# Computed effects of substitutions in a nanobody against a DUF2383 domain-containing protein

Target, a DUF2383 domain-containing protein from *Methanosarcina*: MTEDMDRIALEGQIKNIQTLIELDEEDIKGYTEDLATQNITEGPHYDETMEIIREKKIHLGELYKKLEILKDETLSSKERILRSLRVC

Starting binder, a nanobody (both chains are numbered sequentially as shown): QVQLQESGGGLVQAGGSLRLSCAASGTTSIIRSMGWYRQAPGKQREWVAGISRGGRTFYADFVKGRFTISRDNAKNTVFLQMNSLKPEDTAVYYCNREGYSGSSSFDPWGKGTQVTVSS

Computed backbone of the complex, before any changes:
Amino acid sequence: MTEDMDRIALEGQIKNIQTLIELDEEDIKGYTEDLATQNITEGPHYDETMEIIREKKIHLGELYKKLEILKDETLSSKERILRSLRVC
Amino acid sequence: QVQLQESGGGLVQAGGSLRLSCAASGTTSIIRSMGWYRQAPGKQREWVAGISRGGRTFYADFVKGRFTISRDNAKNTVFLQMNSLKPEDTAVYYCNREGYSGSSSFDPWGKGTQVTVSS
């Protein structure tokens, strides 16, 4: 595959990661607002919702790490793609 | 813990259509965004489409125009209408509340539903 194909694949991966970040951020905001608007500060519902928020923040952090690698101008397009696939 | 059950897969000829379903249960929380993912043998799981609780939809570039994600919030169900199927769409399809693909999430991945597109 040519360098042009690697560049096209890189741009697609960046767009996909950015879309996933947007979805996670929207969900974190929504779950946080659900607790606030219902004045839920403790109990099983609070605990479950906070666990969901925590897990989404962890996954969001992984997505930002992938994006950082994909945007690293010191790496080739192929290296960016390959290294980003190893982020967990 | 939430349970996600995918269904609607099958064997179809190229150019055909399938409608996948994802039913969610086992949670007391409101389900917000949902996504469809797929994994072909020897490849990594990749995001296909996503939908917010309010119905805002997002698609990966490779499926734009052929697939439509939708949801029925009353039934906690998400759908993927797949048209103009190609052999390269052959994969196991999964749904999840996560906005990205990965090995770790607060929801366990379901068994998925197999989609096989023959020439």
């Amino acid at each position: 595959m040519t360098e042009d194909m690697d560049r096209i694949a890189l741009e697609g991966q960046i767009k996909n990661i950015q879309t996933l970040i947007e979805l996670d951020e929207e969900d974190i905001k929504g779950y946080t607002e659900d607790l606030a608007t219902q004045n839920i500060t403790e109990g099983p519902h609070y605990d479950e919702t906070m666990e969901i928020i925590r897990e989404k923040k962890i996954h969001l952090g992984e997505l930002y790490k992938k994006l950082e690698i994909l945007k690293d101008e010191t790496l080739s397009s192929k290296e960016r793609i390959l290294r980003s696939l190893r982020v967990c | 813990q939430v349970q996600l059950q995918e269904s609607g897969g099958g064997l179809v000829q190229a150019g055909g259509s399938l409608r996948l379903s994802c039913a969610a249960s086992g949670t007391t929380s409101i389900i917000r965004s949902m996504g469809w993912y797929r994994q072909a043998p020897g490849k990594q799981r990749e995001w296909v489409a996503g939908i917010s609780r309010g119905g805002r939809t997002f698609y990966a570039d490779f499926v734009k125009g052929r697939f439509t994600i939708s949801r029925d919030n009353a039934k906690n169900t998400v759908f993927l209408q797949m048209n103009s199927l190609k052999p390269e769409d052959t994969a196991v399809y999964y749904c999840n509340r996560e906005g990205y693909s990965g090995s770790s999430s607060f929801d366990p991945w379901g068994k998925g539903t197999q989609v096989t597109v023959s020439s």

All structures and effects described here are computed by a structure prediction model, not measured, and real binding may differ.

## Serine 33 to tyrosine, phenylalanine 58 to leucine, tyrosine 100 to leucine, serine 101 to methionine

Assuming the binder acquires these four substitutions, its complex with the target is predicted to be less stable than that of the parent, the best design so far (here the starting nanobody). The parent is kept. In it, Ser33 in CDR1 hydrogen-bonds to target Asp27, Phe58 in CDR2 lies against target Thr19, Glu22 and Leu23, and CDR3 Tyr100 covers target His59, while Ser101 only grazes target Leu20. The mutant's interface is not modelled reliably, so its new contacts are unknown. One possible factor is that leucine 100 cannot offer His59 an aromatic ring.

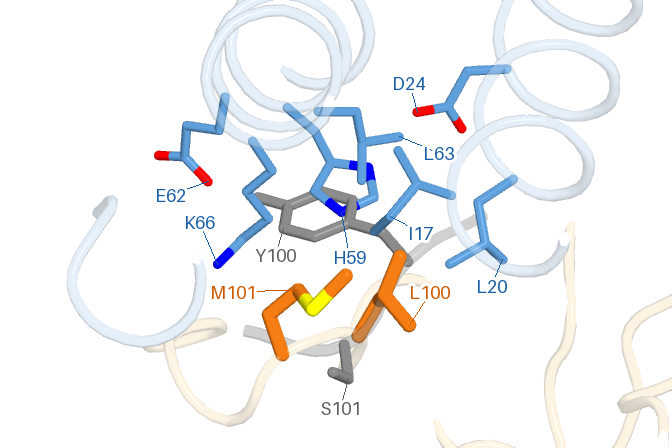
Tyrosine 100 to leucine and serine 101 to methionine, with old side chains gray, new ones orange and target residues, including Leu20, His59 and Glu62, blue. The close-ups each come from a single predicted structure, whose polar contacts are dashed; the text follows the consensus of the predictions, so the two can differ.

## Arginine 32 to valine, glycine 50 to leucine, serine 52 to arginine, tyrosine 100 to leucine

The predicted affinity of this mutant for the target is lower than the parent's, and the parent stays in place. Arg32 in CDR1 forms a salt bridge with target Asp34 and lies along Gly30 and Tyr31. Valine carries no charge, so losing that salt bridge probably contributes. In CDR2, Gly50 and Ser52 make only light contact with target Leu23 and Glu26, and Tyr100 again loses its ring. The mutant's pose is too uncertain to show what the new side chains do.

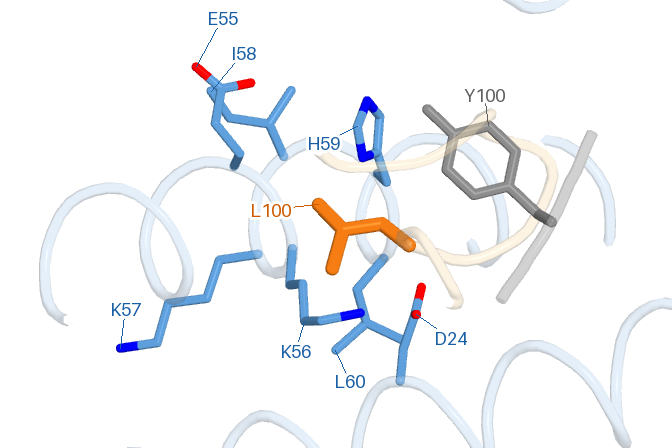
Tyrosine 100 to leucine, laid onto the earlier design's pose, near target Glu55, Lys56 and His59.

## Serine 29 to arginine, arginine 32 to asparagine, glutamate 98 to tryptophan

Binding to the target is predicted to be impaired by this triple substitution, which is not carried forward. In the parent, CDR1 Ser29 hydrogen-bonds to target Glu48, Arg32 pairs with target Asp34, and CDR3 Glu98 lightly touches target Lys56. Asparagine is neutral and cannot replace the Arg32 salt bridge, which may matter here. An arginine at 29 could in principle suit Glu48, but without a dependable model of the mutant, that remains untested.

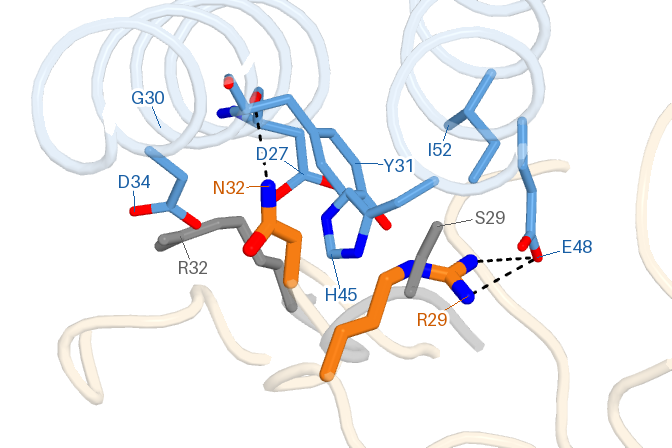
Arginine 32 to asparagine and serine 29 to arginine, near target Tyr31, Asp34 and Glu48.

## Phenylalanine 58 to valine, arginine 97 to asparagine, tyrosine 100 to glutamine, phenylalanine 106 to leucine

The predicted outcome of these four substitutions is a large gain in binding to the target, and the mutant becomes the new parent. The contacts at the changed positions do not explain it, since all of them shrink. Val58 keeps only target Thr19, Asn97 loses the backbone hydrogen bond to Lys56, Gln100 merely brushes His59, and Leu106 touches Glu51 and Glu55 lightly where Phe106 had covered Ile52 and Glu55. The whole binder shifts, however, and Glu98 now rests on target Leu20. Smaller side chains may permit this new placement, but no single substitution can be credited.

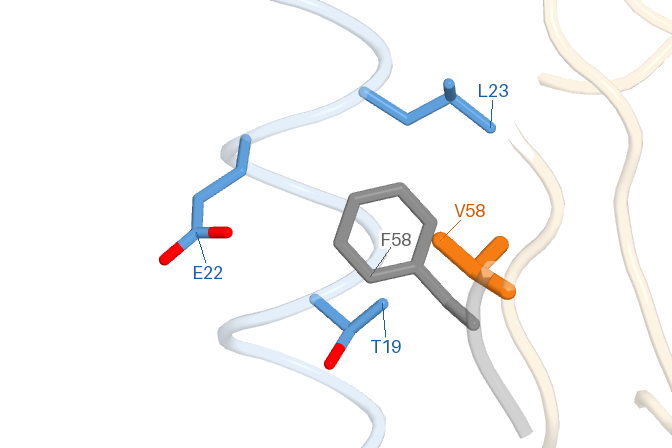
Phenylalanine 58 to valine, near target Thr19, Glu22 and Leu23.

## Isoleucine 30 to leucine, glycine 99 to serine, serine 103 to glycine

The interface of this mutant is predicted to be much worse than the parent's, so the parent is retained. Ile30 in CDR1 sits against target Tyr31, His45, Glu48, Thr49 and Ile52. Leucine, equally greasy but differently branched, keeps only a backbone hydrogen bond to Tyr31, which suggests that side-chain shape matters here. In CDR3, Ser99 and Gly103 touch the target only lightly, and Glu98 loses both its contact with target Leu20 and its backbone hydrogen bond to Lys56. Gln100 gains a backbone hydrogen bond to His59.

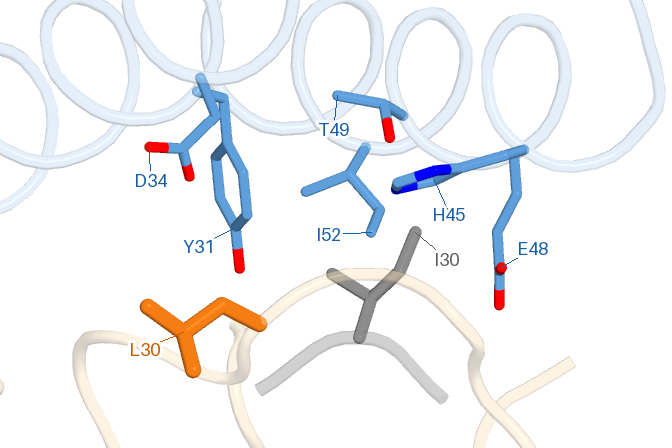
Isoleucine 30 to leucine, near target Tyr31, His45, Glu48 and Ile52.

## Serine 52 to methionine, valine 58 to serine, glutamine 100 to tyrosine, serine 101 to arginine

The predicted effect of this quadruple substitution is strongly unfavorable for binding, and it is set aside. Several new contacts look attractive: Met52 covers target Leu23 and Glu26, Tyr100 lies on Ile52 and Glu55, and Arg101 turns a hydrogen bond to Glu62 into a salt bridge. Against these, Ser58 only grazes Thr19 and Leu23, and Glu98 leaves Leu20. Replacing greasy valine with polar serine may cost something, but the contacts do not account for so large a drop.

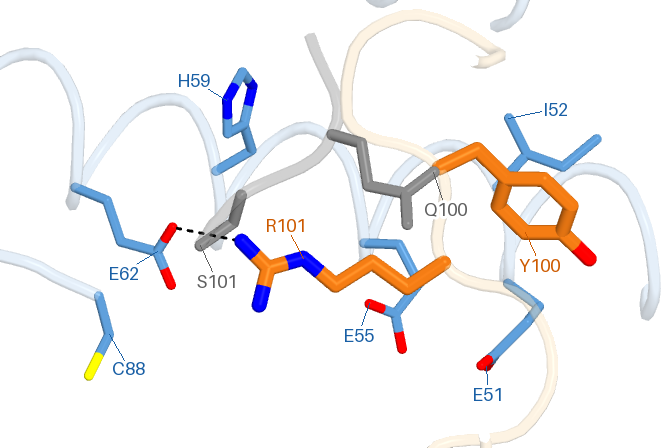
Serine 101 to arginine and glutamine 100 to tyrosine, with the old binder laid onto the new pose, near target Ile52, Glu55 and Glu62.

## Serine 29 to arginine, serine 33 to histidine, arginine 53 to glycine, serine 103 to tyrosine

Assuming the binder acquires these substitutions, the complex is predicted to be much less stable, and the parent does not change. Arg53 in CDR2 spans target Asp27, Gly30 and Tyr31 and forms a salt bridge with Asp34. Glycine has no side chain with which to do either, a likely contributor to the loss. Ser33 also gives up its hydrogen bond to Asp27, whereas Ser29 and Ser103 make only slight contacts beforehand. The mutant's own pose is unreliable.

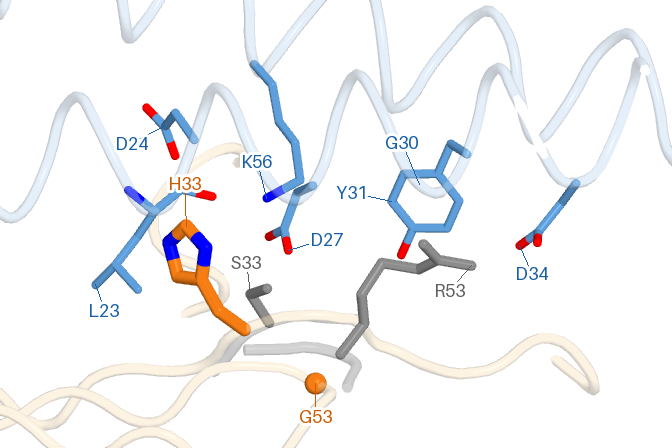
Serine 33 to histidine and arginine 53 to glycine, near target Asp27, Tyr31 and Asp34.

## Isoleucine 30 to arginine, arginine 32 to tryptophan, arginine 56 to histidine

The predicted affinity of this mutant for the target is much lower, and it is not adopted. Arg30 forms a salt bridge with target Asp34 but abandons the broad patch that Ile30 covers. Trp32 moves from Ile52 to Asp27, Gly30 and Tyr31, with a hydrogen bond to Asp34. In CDR2, Arg56 bridges target Glu22 and Glu26, while His56 rests only on Thr19. Losing that paired charge plausibly outweighs the gains, though the three changes cannot be separated.

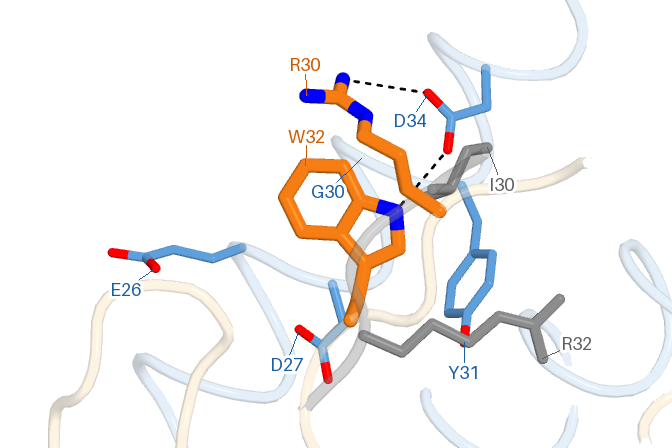
Arginine 32 to tryptophan and isoleucine 30 to arginine, with the old binder laid onto the new pose, near target Asp27, Tyr31 and Asp34.

## Serine 33 to phenylalanine, valine 58 to methionine, serine 101 to tryptophan, serine 104 to glycine

Binding to the target is predicted to be severely impaired in this mutant, which is dropped. Three parental serines hydrogen-bond to target acids: Ser33 to Asp27, Ser101 to Glu62 and Ser104 to Glu55. Neither phenylalanine nor glycine has a polar side chain, so at least two of these bonds have no direct replacement, which may explain part of the loss. The model does not settle where the new residues sit.

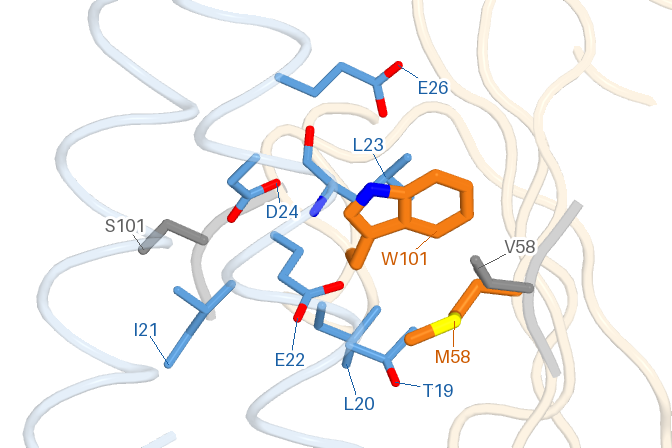
Serine 101 to tryptophan and valine 58 to methionine, laid onto the earlier design's pose, near target Thr19, Leu20 and Leu23.

## Threonine 28 to leucine, asparagine 97 to arginine, glutamine 100 to tyrosine, glycine 102 to serine

The predicted outcome of these four substitutions is a gain in binding to the target, and this mutant is the new parent. Tyr100 now lies against target Glu55, where Gln100 only brushed His59; its larger surface may help. Elsewhere, Ser33 gains a hydrogen bond to Lys56, Ser52 gains one to Glu26, and framework Trp47 settles on Thr19. There are costs: Leu28 loses the hydrogen bond to Glu48, and Ser102 loses a backbone one to Glu62. Arg97 has no lasting target contact, and the gain belongs to the set.

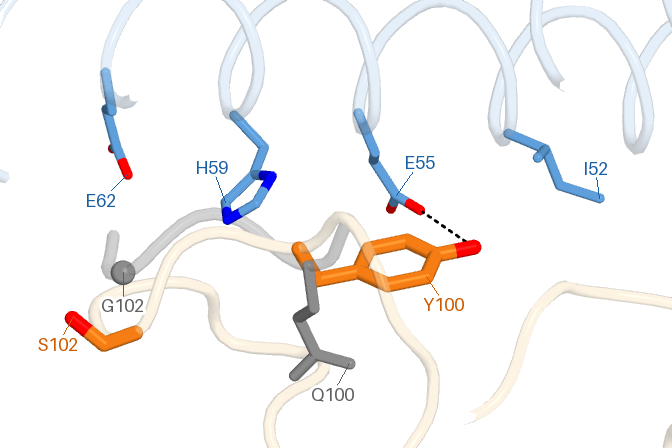
Glutamine 100 to tyrosine and glycine 102 to serine, near target Glu55, His59 and Glu62.

## Arginine 32 to tyrosine, glycine 54 to serine, aspartate 107 to asparagine

The interface of this triple mutant is predicted to be better than the parent's, and the mutant is carried forward. Tyr32 keeps the contact with target Ile52 and adds Glu48, both by surface and by hydrogen bond. Tyrosine combines an aromatic ring with a hydroxyl, which plausibly suits this mixed patch. In CDR2, Ser54 gains a hydrogen bond to Glu26, though Ser52 loses its own. Tyr100 and Ser104 now hydrogen-bond to Glu51 and Glu55, and Leu106 reaches Glu51. Asn107 makes no steady contact, but it removes a negative charge from the binder.

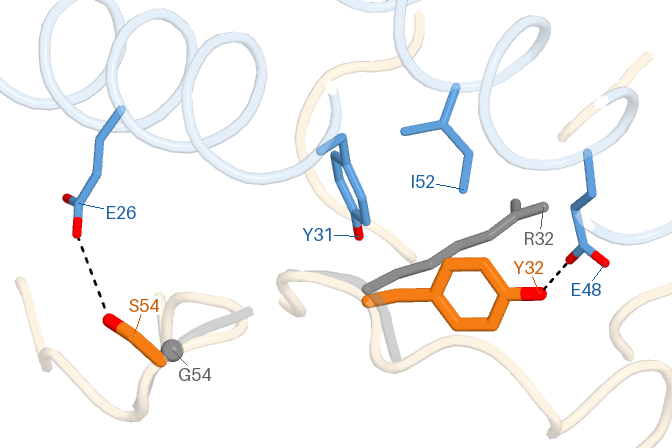
Arginine 32 to tyrosine and glycine 54 to serine, near target Glu26, Glu48 and Ile52.

## Isoleucine 30 to valine, glutamate 98 to phenylalanine, glycine 99 to proline, serine 101 to threonine

The predicted effect of these substitutions is strongly unfavorable for binding, and the parent remains. Glu98 forms a salt bridge with target Lys56 while also lying near Asp24 and Asp27, which carry the same charge. Phe98 relieves that repulsion and still covers Leu20 and Leu23, but it cannot pair with Lys56, a possible cost. Val30 retains only a backbone hydrogen bond to Tyr31. Pro99 and Thr101 find new contacts at His59, yet the binder shifts and Tyr32 loses its hold on Glu48 and Ile52.

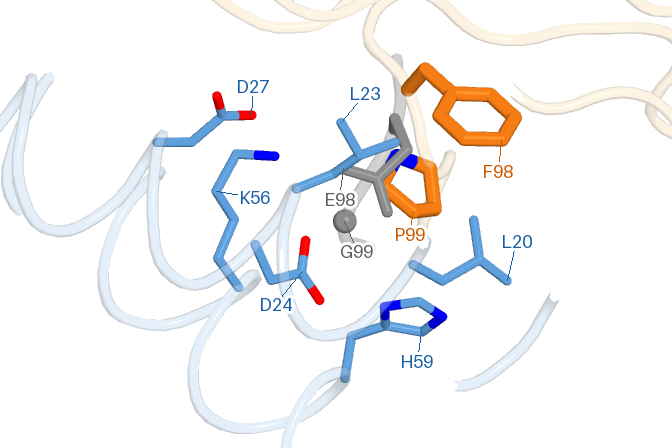
Glutamate 98 to phenylalanine and glycine 99 to proline, near target Leu20, Lys56 and His59.

## Serine 33 to alanine, tyrosine 100 to glycine, leucine 106 to aspartate

Assuming the binder acquires these three substitutions, the complex is predicted to be much less stable, and the parent is kept. Each position loses contact: Ala33 gives up the hydrogen bond to target Asp27, Gly100 loses the one to Glu51, and Asp106 leaves Glu51 and Glu55 altogether. A negative charge is a poor match for two glutamates, which may explain that last retreat. A new salt bridge from Arg97 to Glu55 does not compensate.

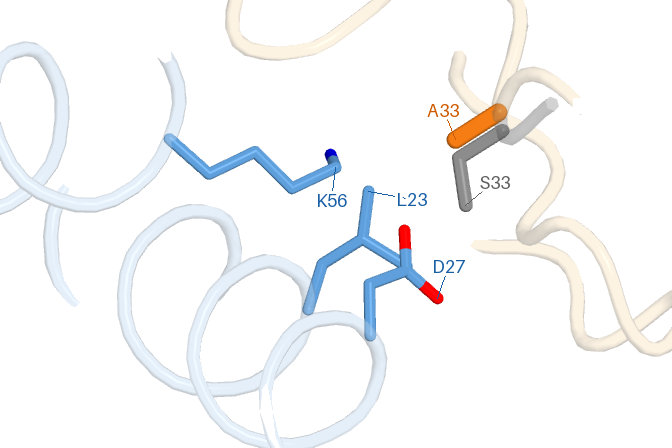
Serine 33 to alanine, near target Leu23, Asp27 and Lys56.

## Tyrosine 32 to glutamine, arginine 53 to methionine, glutamate 98 to phenylalanine, leucine 106 to glycine

The predicted affinity of this mutant for the target is much lower than the parent's, so it goes no further. Gln32 still lies on target Ile52 but loses Glu48. Met53 covers Asp27, Gly30 and Tyr31 much as arginine does, yet it is uncharged and forfeits the salt bridge with Asp34, a likely part of the cost. Phe98 loses its pairing with Lys56, and Gly106 makes no steady contact.

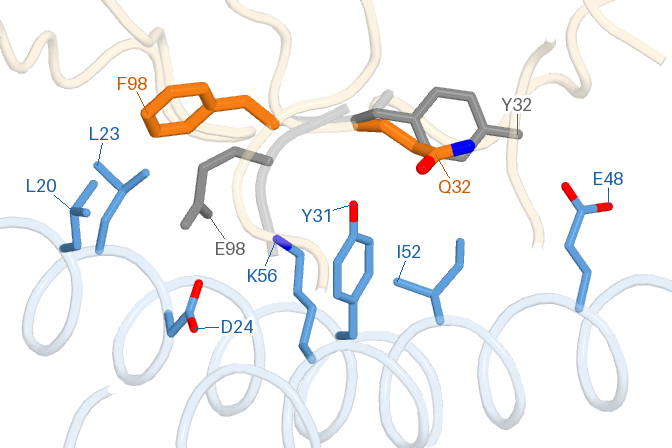
Glutamate 98 to phenylalanine and tyrosine 32 to glutamine, near target Leu20, Glu48, Ile52 and Lys56.

## Arginine 53 to isoleucine, serine 54 to arginine, glycine 99 to leucine, tyrosine 100 to asparagine

Binding to the target is predicted to be impaired by these substitutions, and the parent is unchanged. The charge lost at position 53 reappears next door, where Arg54 forms salt bridges with target Glu33 and Asp34. Leu99 also gains contact with Glu55 and Lys56. Asn100, however, only brushes His59, losing Tyr100's contacts with Glu51 and Glu55. The smaller, non-aromatic side chain may be part of the problem.

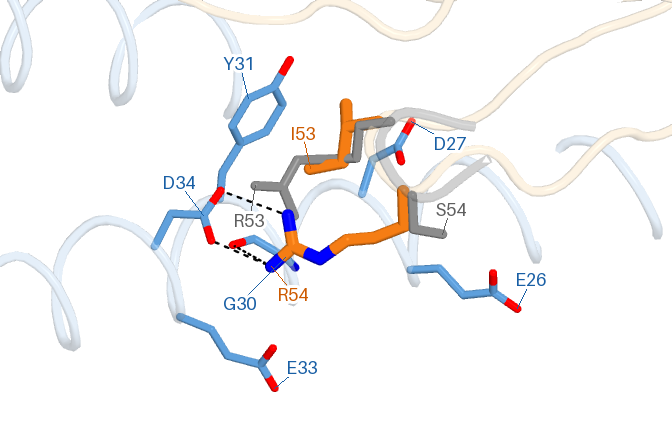
Arginine 53 to isoleucine and serine 54 to arginine, near target Asp27, Tyr31, Glu33 and Asp34.

## Leucine 28 to serine, serine 105 to glutamate, leucine 106 to aspartate, asparagine 107 to aspartate

The predicted outcome of this quadruple substitution is a large loss of binding to the target, and it is rejected. Three new acids enter CDR3, none with a steady target contact, and Leu106's cover over target Glu51 and Glu55 disappears. Added negative charge beside an acidic surface is a reasonable explanation. Ser28 makes only faint contacts, while Tyr32 turns towards Asp27 and Gly30.

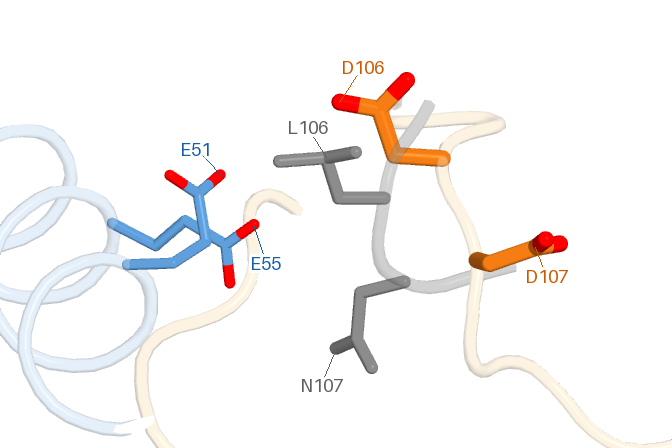
Leucine 106 to aspartate and asparagine 107 to aspartate, near target Glu51 and Glu55.

## Threonine 27 to aspartate, isoleucine 31 to valine, glycine 99 to serine

The interface of this mutant is predicted to be much worse than the parent's, and the parent stands. Asp27 of the binder gains contact with target His45, but Val31 loses the backbone hydrogen bond to Tyr31 and Ser99 changes little. As the binder shifts, Tyr32 loses its hydrogen bond to Glu48, while Ser29 gains bonds to Gln38 and His45. These mixed contacts do not fully explain the size of the loss.

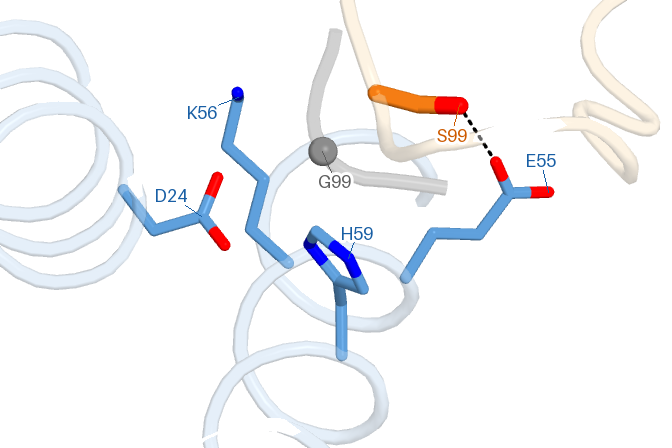
Glycine 99 to serine, near target Asp24, Glu55, Lys56 and His59.

## The best design

The best design overall is the mutant that introduced tyrosine 32, serine 54 and asparagine 107, predicted to bind far better than the starting nanobody. It also retains Leu28, Val58, Ser102 and Leu106 from earlier mutants, while positions 97 and 100 are back to their original arginine and tyrosine.

Final sequence: QVQLQESGGGLVQAGGSLRLSCAASGTLSIIYSMGWYRQAPGKQREWVAGISRSGRTVYADFVKGRFTISRDNAKNTVFLQMNSLKPEDTAVYYCNREGYSSSSSLNPWGKGTQVTVSS

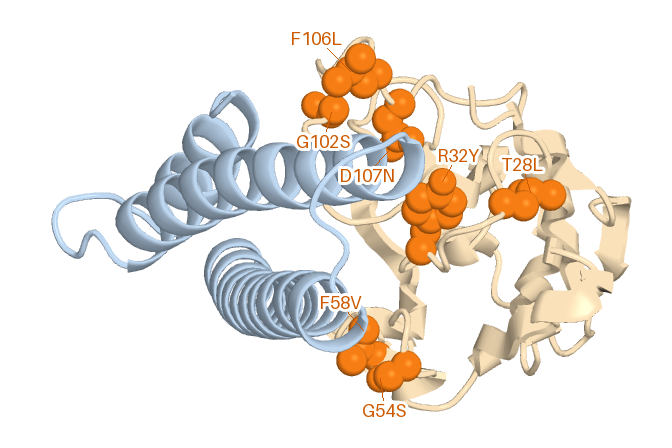
The whole final complex, with the target pale blue, the binder pale orange and the side chains that differ from the start shown as orange spheres.

## What this target wants from a binder

The target presents an acidic helical surface with greasy patches, and the predictions favor a binder that answers both. In CDR2, they favor arginine at 53 and 56, facing Asp34 and the Glu22 and Glu26 pair; neutral residues at 53 appear only in losing mutants. Small serines at 33, 101 and 104 suit Asp27, Glu62 and Glu55, and no replacement tried at these positions accompanies a gain.

Isoleucine is favored at 30, where leucine, valine and arginine all accompany large losses. Tyrosine looks suitable at 32 and 100, although glutamine at 100 was part of one large gain. Valine at 58 and leucine at 106 belong to the best design, and glycine at 99 is best left alone.

The clearest things to avoid are extra acids in CDR3 near Glu51 and Glu55, and the loss of arginine 53. Glu98 is a qualified exception among acids because it pairs with Lys56. Since every mutant combines several substitutions, these remain predicted preferences, not isolated effects.